# A minibinder against a secreted actinomycete protein

A tryptophan on a β-strand is the most distinctive residue of this binding site, where aromatic rings lie among charged side chains and polar loops. The target is a secreted protein from Actinomycetes, possibly a single domain of it, and its partner is a 67-residue helical minibinder. All structures and effects described here come from computational prediction and may not reflect real binding.

Target sequence: MPAGTVSAAGAGTTTAGAVTADDTPPPAVEDFAYPEADRIFKERGIKLKSGDGHILLATCDSRPGLLEVNARGMSTTDPVGHGRFCFQVTGATGRLSLELPSVYGAKGNDYAVRVDMQTGTEAKSFDVQKNKWTPVGETADPQERVFTLLEITATA

Starting binder sequence: QSIDKAYFKFYIYQFAPLQGIKDHKDLSKKSIKKFEEIFEKHKKLGFDPEKDSEKGLEKIFKDFINN

In silico complex, binder last:
Amino acid sequence: MPAGTVSAAGAGTTTAGAVTADDTPPPAVEDFAYPEADRIFKERGIKLKSGDGHILLATCDSRPGLLEVNARGMSTTDPVGHGRFCFQVTGATGRLSLELPSVYGAKGNDYAVRVDMQTGTEAKSFDVQKNKWTPVGETADPQERVFTLLEITATA
Amino acid sequence: QSIDKAYFKFYIYQFAPLQGIKDHKDLSKKSIKKFEEIFEKHKKLGFDPEKDSEKGLEKIFKDFINN
């Protein structure tokens, strides 16, 4: 996909309309539909839902500093990537909402990375070690349950 | 579950497709035992599954293929 297509037109700073003495400011989260998500799902079997543009799918081994996640059982749905999904992370923070079944490991980069996963109705979060492989989901679970990756967050 | 066991499972999961096998569940008991023996051999020689995971996986995989 062309570089630069990740910029979203109309990204706005929408402020809550009411001002109060409340100490709790509203969260300011930029969230855009992931470009070309339907085509990527057809090609790779990964559903890229939305994000802030700072965590983007990239070709594995194409540059240093990529975050990698491994999914098993992808021989049919990811014939090109074989279940290896790599991401370029930029900016001070990044967030990506996605759906990738059967994720079992992640290799971190220089960011502090957390993956939020789900097995059945149970949610679990895993901190991914910087620049090392971390078992997540099924391999980190003593019951060896299958986990789906639902969110990646990264902080510089 | 111990951290070594979590890493052993991760290494097996990652290893299976390198052998042309769809999933770790399809590896033979003989292959799993061989992998375990190699994994334990490297640990005795100073391999730390957590700290050395970036390069240590490649070394273990090569040992399995060559022996």
């Amino acid at each position: 996909m062309p570089a630069g297509t990740v910029s979203a037109a109309g990204a706005g700073t929408t402020t809550a309309g009411a001002v109060t003495a409340d100490d709790t400011p509203p969260p300011a989260v930029e969230d855009f539909a992931y470009p070309e998500a339907d085509r990527i799902f057809k090609e790779r079997g990964i559903k890229l839902k939305s994000g802030d543009g700072h965590i983007l799918l990239a070709t594995c081994d194409s540059r240093p500093g990529l975050l990698e996640v491994n999914a098993r059982g992808m021989s049919t749905t990811d014939p090109v990537g074989h279940g290896r999904f790599c991401f370029q992370v930029t900016g001070a923070t990044g967030r990506l909402s996605l759906e990738l079944p059967s994720v079992y490991g992640a290799k971190g980069n220089d960011y502090a990375v957390r993956v939020d996963m789900q097995t059945g109705t149970e949610a679990k979060s895993f901190d991914v070690q910087k620049n090392k492989w971390t078992p997540v989901g099924e391999t980190a679970d003593p019951q060896e349950r299958v986990f789906t990756l639902l969110e990646i967050t990264a902080t510089a | 579950q111990s951290i070594d066991k979590a890493y052993f499972k991760f290494y097996i999961y990652q290893f299976a497709p390198l052998q042309g096998i769809k999933d770790h569940k399809d590896l033979s008991k003989k292959s799993i035992k061989k992998f375990e023996e190699i994994f334990e051999k490297h640990k005795k020689l100073g391999f730390d599954p957590e700290k050395d995971s970036e390069k240590g996986l490649e070394k273990i995989f090569k040992d399995f293929i060559n022996n």

Residues numbered up to 67 below belong to the binder, and all higher numbers to the target. The binder's first helix lies across the target's Trp133, Tyr104 and Pro135 and reaches Glu138, Thr139 and Glu144. Each variant is made from, and compared with, the best design so far, called the template.

## The aromatic face and its borders

The first variant combines Phe10→Ile, Lys51→Gln and Ser53→Tyr. Phe10, in the first helix, rests against Tyr104, Gly105, Trp133, Pro135 and Thr139. In a loop, Lys51 grazes Lys132, while Ser53 lies against Trp133 and hydrogen-bonds to its backbone. Predicted binding deteriorates sharply. Ile10 no longer reaches Gly105 or Trp133, Gln51 remains peripheral, and Tyr53 touches Trp133 without the hydrogen bond. A branched side chain may cover this surface less well than a flat ring, although the replacements cannot be judged separately.

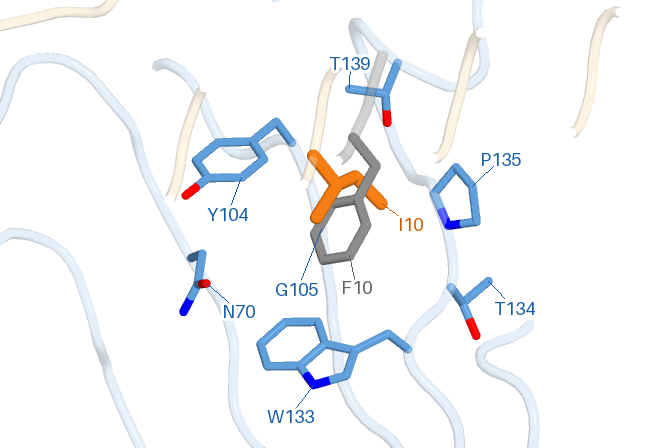
Phe10→Ile beside Tyr104, Trp133 and Pro135, with the old side chain in gray, the new one in orange and target residues in blue. In every panel, a dashed line is a polar contact in that particular model; the text follows the consensus of the predictions, so the two can differ.

Tyr7→Arg, Lys9→Glu and Gln14→Arg all alter the first helix. Tyr7 covers Trp133 and Pro135 and hydrogen-bonds to Gln129 and the Trp133 backbone. Lys9 forms a salt bridge with Glu144 and bonds to the backbone of Thr139 and Asp141. Gln14 bonds to Asn70 and touches Tyr104. The modelled interface is far worse than the template's. Arg7 keeps only the backbone bond, Glu9 faces the like-charged Glu144, and Arg14 pairs with Glu68 but approaches the positive Arg84. Lost ring packing and charge repulsion may both contribute.

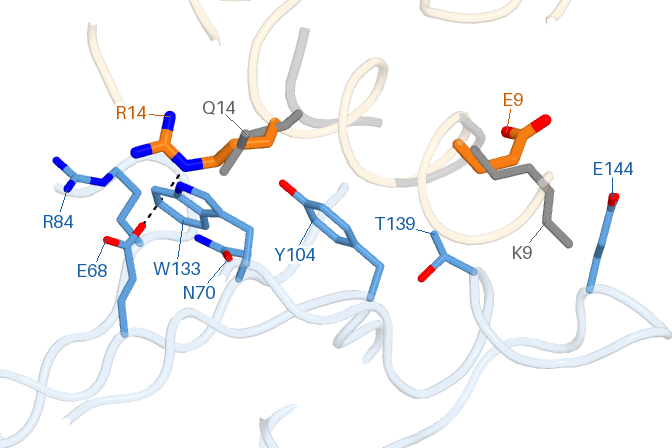
Gln14→Arg and Lys9→Glu, shown with the target's Glu68, Asn70, Arg84 and Glu144.

The next variant carries Tyr13→Arg, Glu50→Leu and Lys51→Gln. Tyr13, in the first helix, lies against Arg72, Tyr104, Glu138 and Thr139 and hydrogen-bonds to Glu138. The loop residue Glu50 bonds to Gln129, and Lys51 brushes Lys132. Under these replacements, binding is expected to be much worse. The prediction cannot place the binder reliably, so there are no contacts from which to infer a cause.

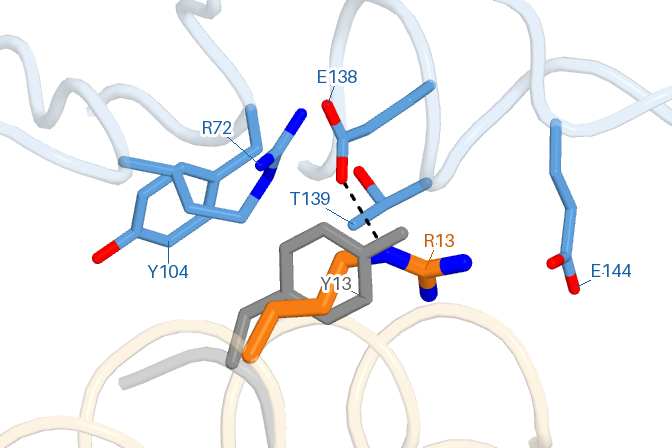
Tyr13→Arg, shown with the target's Arg72, Tyr104, Glu138 and Glu144.

## The second helix

His42→Tyr changes a residue of the second helix that has no lasting contact with the target. Predicted recognition is poorer than in the template. Tyr42 also stays clear of the target, so the contacts do not explain the result. The starting design remains the template.

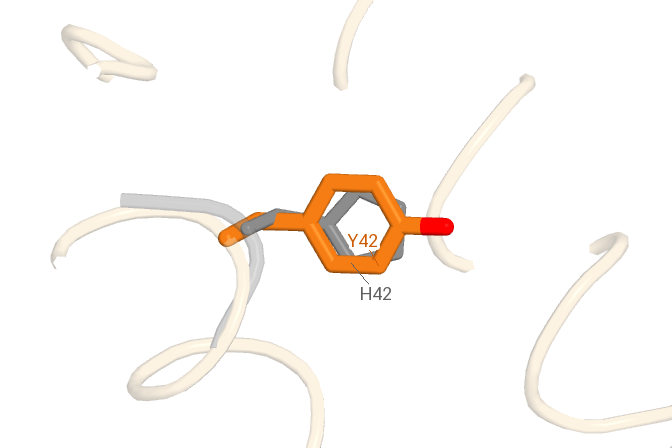
His42→Tyr, with no target residue near enough to be drawn.

## The loop from Arg72 to Ser75 and the central helix

Pro17→Met, Lys22→Asp and Phe61→Ile come together. Pro17 in the first helix and Phe61 in the third make no persistent target contact, and Lys22, in a loop, only skims Gly73 and Ser75. For this variant, binding probably improves, and all three replacements enter the template.

Asp22 settles against Gly73 and hydrogen-bonds to the backbone of Met74 and Ser75, as well as to the Ser75 side chain. A short carboxylate is well suited to accepting bonds from backbone amides and a hydroxyl. Met17 reaches Arg84, while Ile61 stays off the interface. The binder's Asp23 loses its salt bridge with Arg72, but Lys25 also escapes that arginine's like charge. The new contacts plausibly explain the gain, though no replacement is isolated.

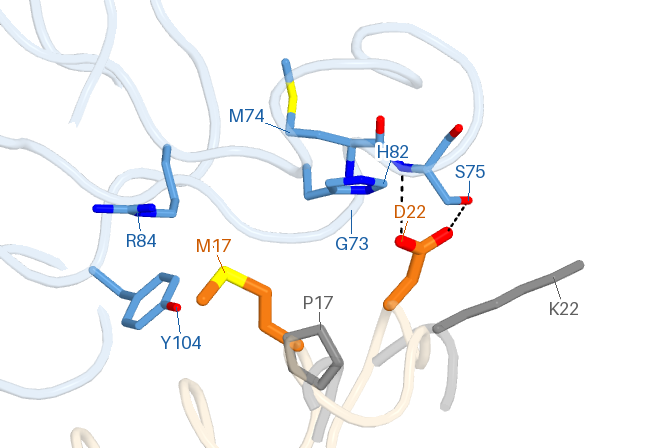
Lys22→Asp and Pro17→Met, shown with the target's Gly73, Met74, Ser75 and Arg84.

Tyr13→Phe, Asp22→Arg and Ser53→Glu alter residues that hydrogen-bond to Glu138, the Met74–Ser75 segment and the Trp133 backbone, respectively. The computed interface falls far below that of the template. Phe13 preserves the ring's packing but has no hydroxyl for Glu138, Arg22 makes only glancing contact, and Glu53 leaves the target. Losing polar anchors in three places at once is a likely cause.

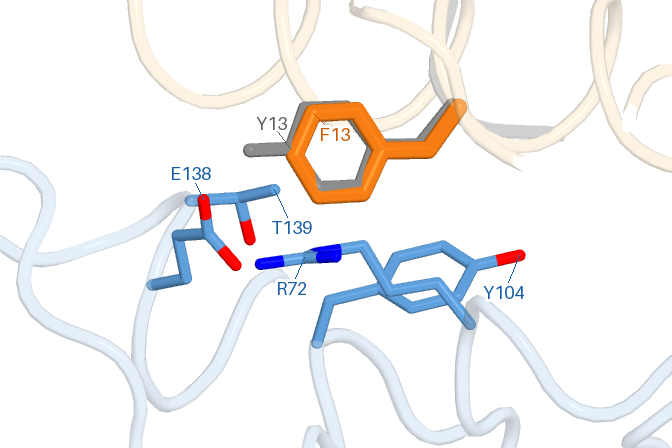
Tyr13→Phe, shown with the target's Arg72, Tyr104, Glu138 and Thr139.

Another variant joins Ala6→Glu, Gln14→Leu and Glu54→Ala. Ala6, in the first helix, sits on Pro135, Gln14 contacts Asn70 and Tyr104, and the loop residue Glu54 forms a salt bridge with Lys107. Predicted binding is much worse. Glu6 still meets Pro135, but Leu14 and Ala54 scarcely reach the target, and Met17's added contacts with Arg72, Met74 and His82 do not compensate. The lost polar pairings may matter, as may placing a charge against a nonpolar proline ring.

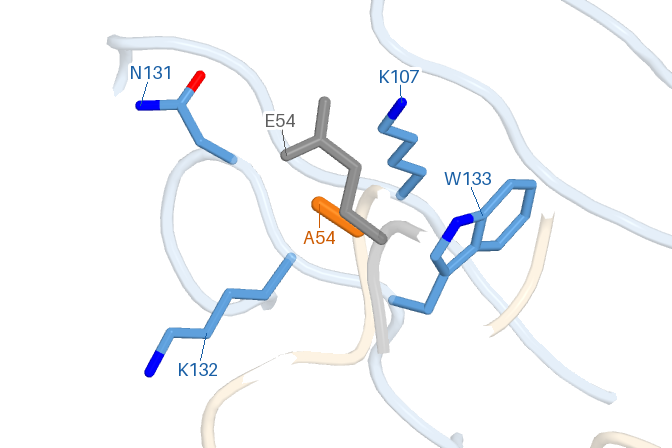
Glu54→Ala, shown with the target's Lys107 and Trp133.

## The rim and outer surface

Glu50→Lys reverses the charge of the loop residue that touches and hydrogen-bonds to Gln129. Recognition is predicted to be about equal to the template's, and the replacement is not kept. Lys50 retains the contact but not the bond, which suggests that this bond contributes little. Water often competes well for such bonds at the edge of an interface.

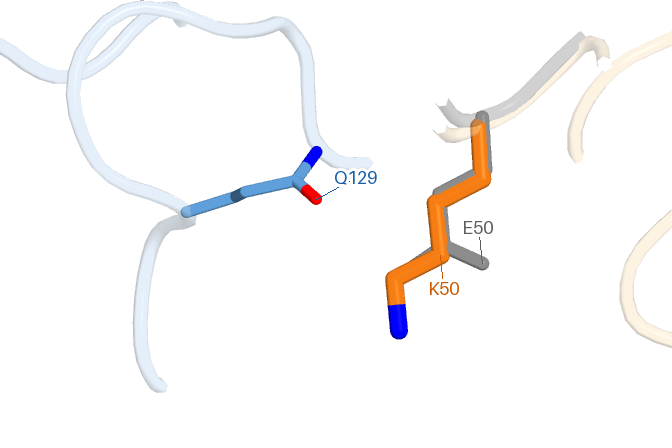
Glu50→Lys, shown with the target's Gln129.

Gln19→Glu, Glu36→Lys and Asp48→Ser lie in the first helix, the second helix and a loop, all without stable target contacts. Binding probably persists unchanged, and the template stays. The new residues also remain off the interface, which may be why their altered charges are tolerated. Met17 gains a contact with His82 to no evident benefit.

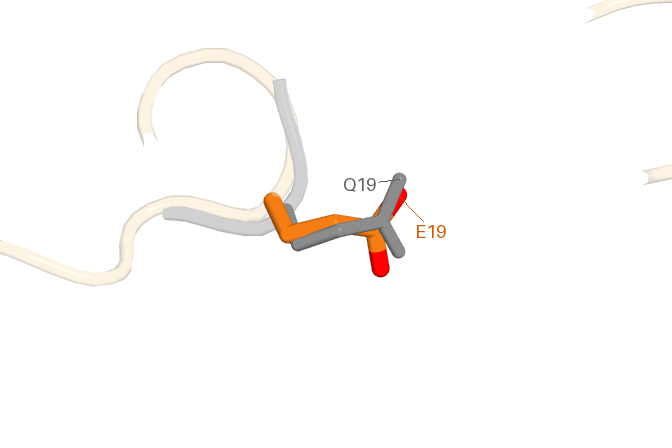
Gln19→Glu, with no target residue within drawing range.

## Polar contacts along the binding face

Asp22→Phe replaces only the carboxylate side chain of the residue bonded to Met74 and Ser75. The predicted interface is worse than the template's. Phe22 leans on Ser75 and makes a main-chain hydrogen bond with Gly73, and Asp23 regains its salt bridge with Arg72, but the bonds to Met74 and Ser75 are gone. This single replacement suggests that the target loop is better served by hydrogen-bond acceptors than by hydrophobic bulk.

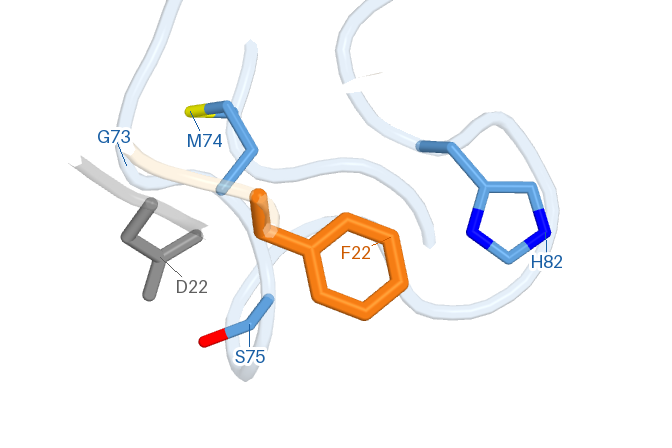
Asp22→Phe, shown with the target's Gly73, Met74 and Ser75.

Lys9→Glu, Tyr13→Lys and Gln14→His rework the first helix, where Lys9 pairs with Glu144, Tyr13 bonds to Glu138 and Gln14 bonds to Asn70. Modelled binding is essentially unaffected, and the template is retained. Glu9 keeps only a contact with Thr139, but the binder's Lys5 takes over the salt bridge to Glu144. Lys13 pairs with Glu138 despite the nearby Arg72, and His14 bonds to Tyr104 and touches Trp133. Gains appear to offset losses, with both target glutamates finding positive partners.

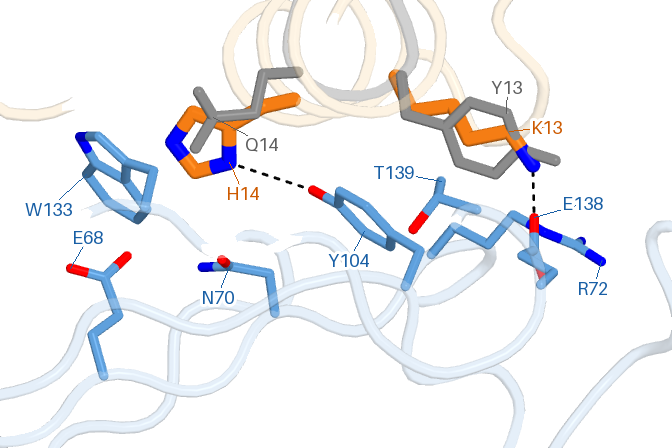
Tyr13→Lys and Gln14→His, shown with the target's Arg72, Tyr104, Trp133 and Glu138.

Gln1→Met, Phe10→Tyr and Gln14→Lys form the next variant. Gln1, at the binder's amino terminus, bonds to the Thr139 backbone and touches Pro142. Phe10 covers the aromatic face, and Gln14 bonds to Asn70. Computed recognition is far poorer than in the template. Met1 keeps Pro142 but loses the bond. Tyr10 adds bonds to Asn70 and the Ala106 backbone, while Lys14 pairs with Glu68 close to Arg84. Tyr7 comes off Trp133. The added hydroxyl may shift the helix, or Arg84 may repel the lysine; either way, new bonds do not guarantee a better prediction.

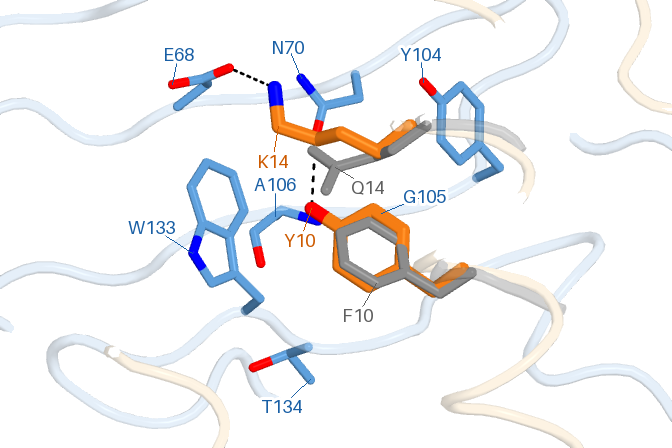
Phe10→Tyr and Gln14→Lys, shown with the target's Glu68, Asn70, Tyr104, Ala106 and Trp133.

Gln14→Met, made alone, exchanges the amide that bonds to Asn70 beside Tyr104 for a nonpolar chain of similar length. Binding probably stays about the same, so Gln14 remains. Met14 lies against Asn70 and Trp133, and this packing seems to make up for the hydrogen bond.

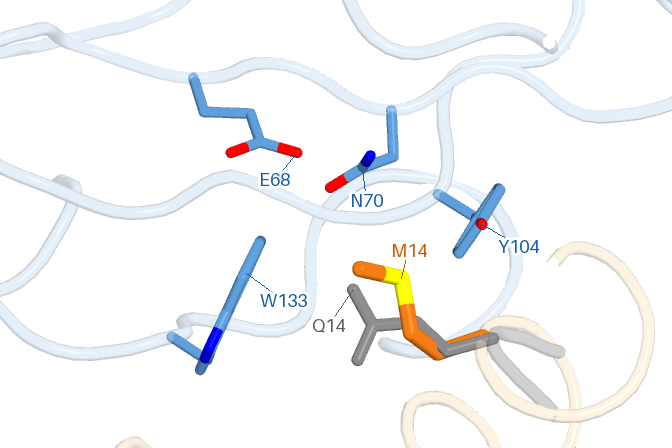
Gln14→Met, shown with the target's Asn70, Tyr104 and Trp133.

## The segment from Glu138 to Glu144

Gln1→Phe puts a ring in place of the terminal residue that bonds to the Thr139 backbone and touches Pro142. The interface is likely worse than that of the template. Phe1 spreads over Ala140, Asp141 and Pro142 without the bond, and Tyr7 loses its packing on Trp133. Both of these contacts also vanish in the neutral variant containing Lys13, so their loss is at most a partial explanation.

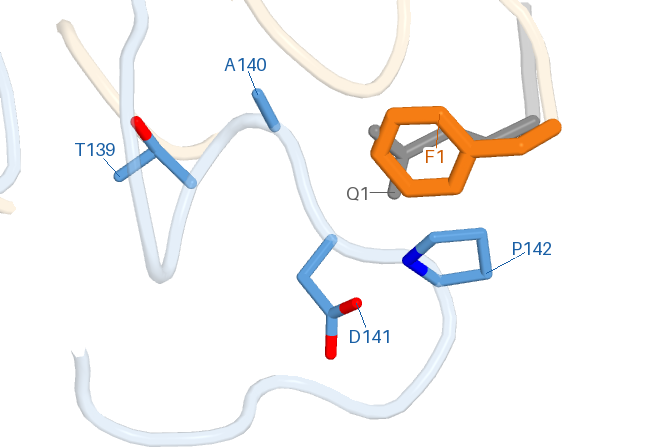
Gln1→Phe, shown with the target's Thr139, Ala140, Asp141 and Pro142.

Gln1→Leu, Asp22→Ser and Ser53→Met change the loop residues that hydrogen-bond to the backbone at Thr139, Met74–Ser75 and Trp133. Under these replacements, predicted binding is far worse. Leu1 touches Pro142 and Glu144, and Met53 touches Trp133, but neither keeps its bond. Ser22 bonds to the backbone of Gly73 and Ser75, preserving only part of the aspartate's network. Ala6 leaves Pro135 and Tyr7 releases Trp133, suggesting that the first helix is less well seated.

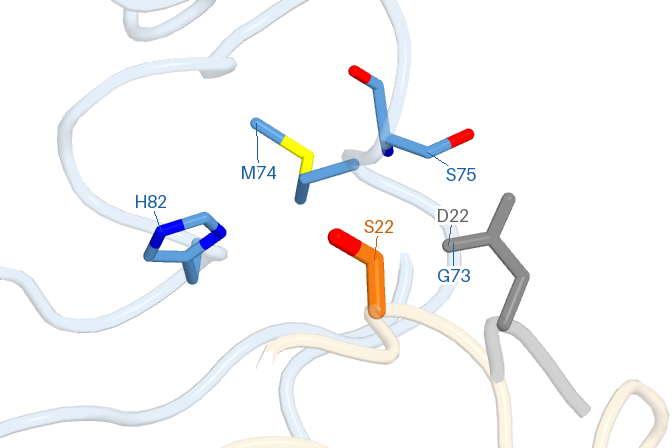
Asp22→Ser, shown with the target's Gly73, Met74 and Ser75.

Tyr13→Arg, made alone, replaces the ring that lies against Arg72, Tyr104 and Thr139 and bonds to Glu138. Recognition is predicted to improve over the template, and the replacement is kept. Arg13 still packs against Tyr104, Glu138 and Thr139, and its guanidinium group forms salt bridges with both Glu138 and Glu144. These apparently outweigh the like charge of Arg72. The earlier poor result with Arg13 therefore probably reflects its companions, Leu50 and Gln51, or the different template.

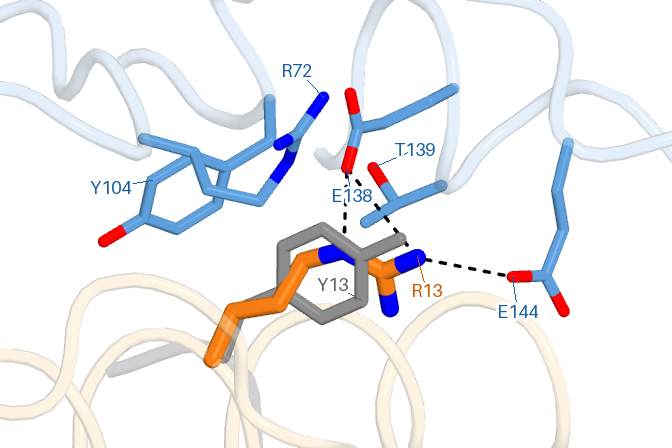
Tyr13→Arg, shown with the target's Arg72, Tyr104, Glu138, Thr139 and Glu144.

## The resulting complex

The best design carries Tyr13→Arg, Pro17→Met, Lys22→Asp and Phe61→Ile. Its interface is modelled with confidence, and its predicted binding is far better than that of the starting design.

Final binder sequence: QSIDKAYFKFYIRQFAMLQGIDDHKDLSKKSIKKFEEIFEKHKKLGFDPEKDSEKGLEKIIKDFINN

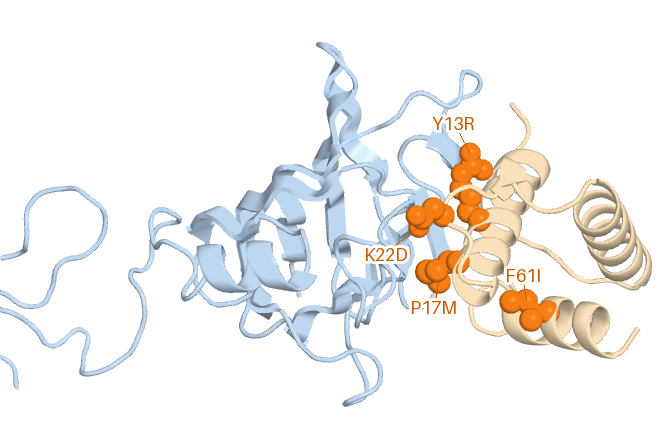
The whole final complex, with the target in pale blue, the binder in pale orange and the side chains that differ from the start as orange spheres.

## What the target wants from a binder

The predictions favor a helix that lays Tyr7 and Phe10 on the surface formed by the target's Tyr104, Trp133 and Pro135, with a small Ala6 alongside. They favor positive charge facing Glu138 and Glu144, supplied by Arg13 and Lys9. At the edges they favor polar residues that bond to the target's backbone: Gln1, Asp22 and Ser53. Met17 adds packing against Arg84.

Single replacements support Arg13, Asp22 and Gln1 most directly; the case for the others rests on contacts and combined replacements. Position 14 accepts glutamine or methionine, and position 50 accepts glutamate or lysine.

The predictions disfavor phenylalanine at positions 1 and 22, and tyrosine at the remote position 42. Larger side chains at 53, a positive charge at 14 near Arg84, and replacements of Tyr7 or Phe10 appear only in combinations with much poorer predicted binding, so they are best avoided, though none is individually shown to be the cause.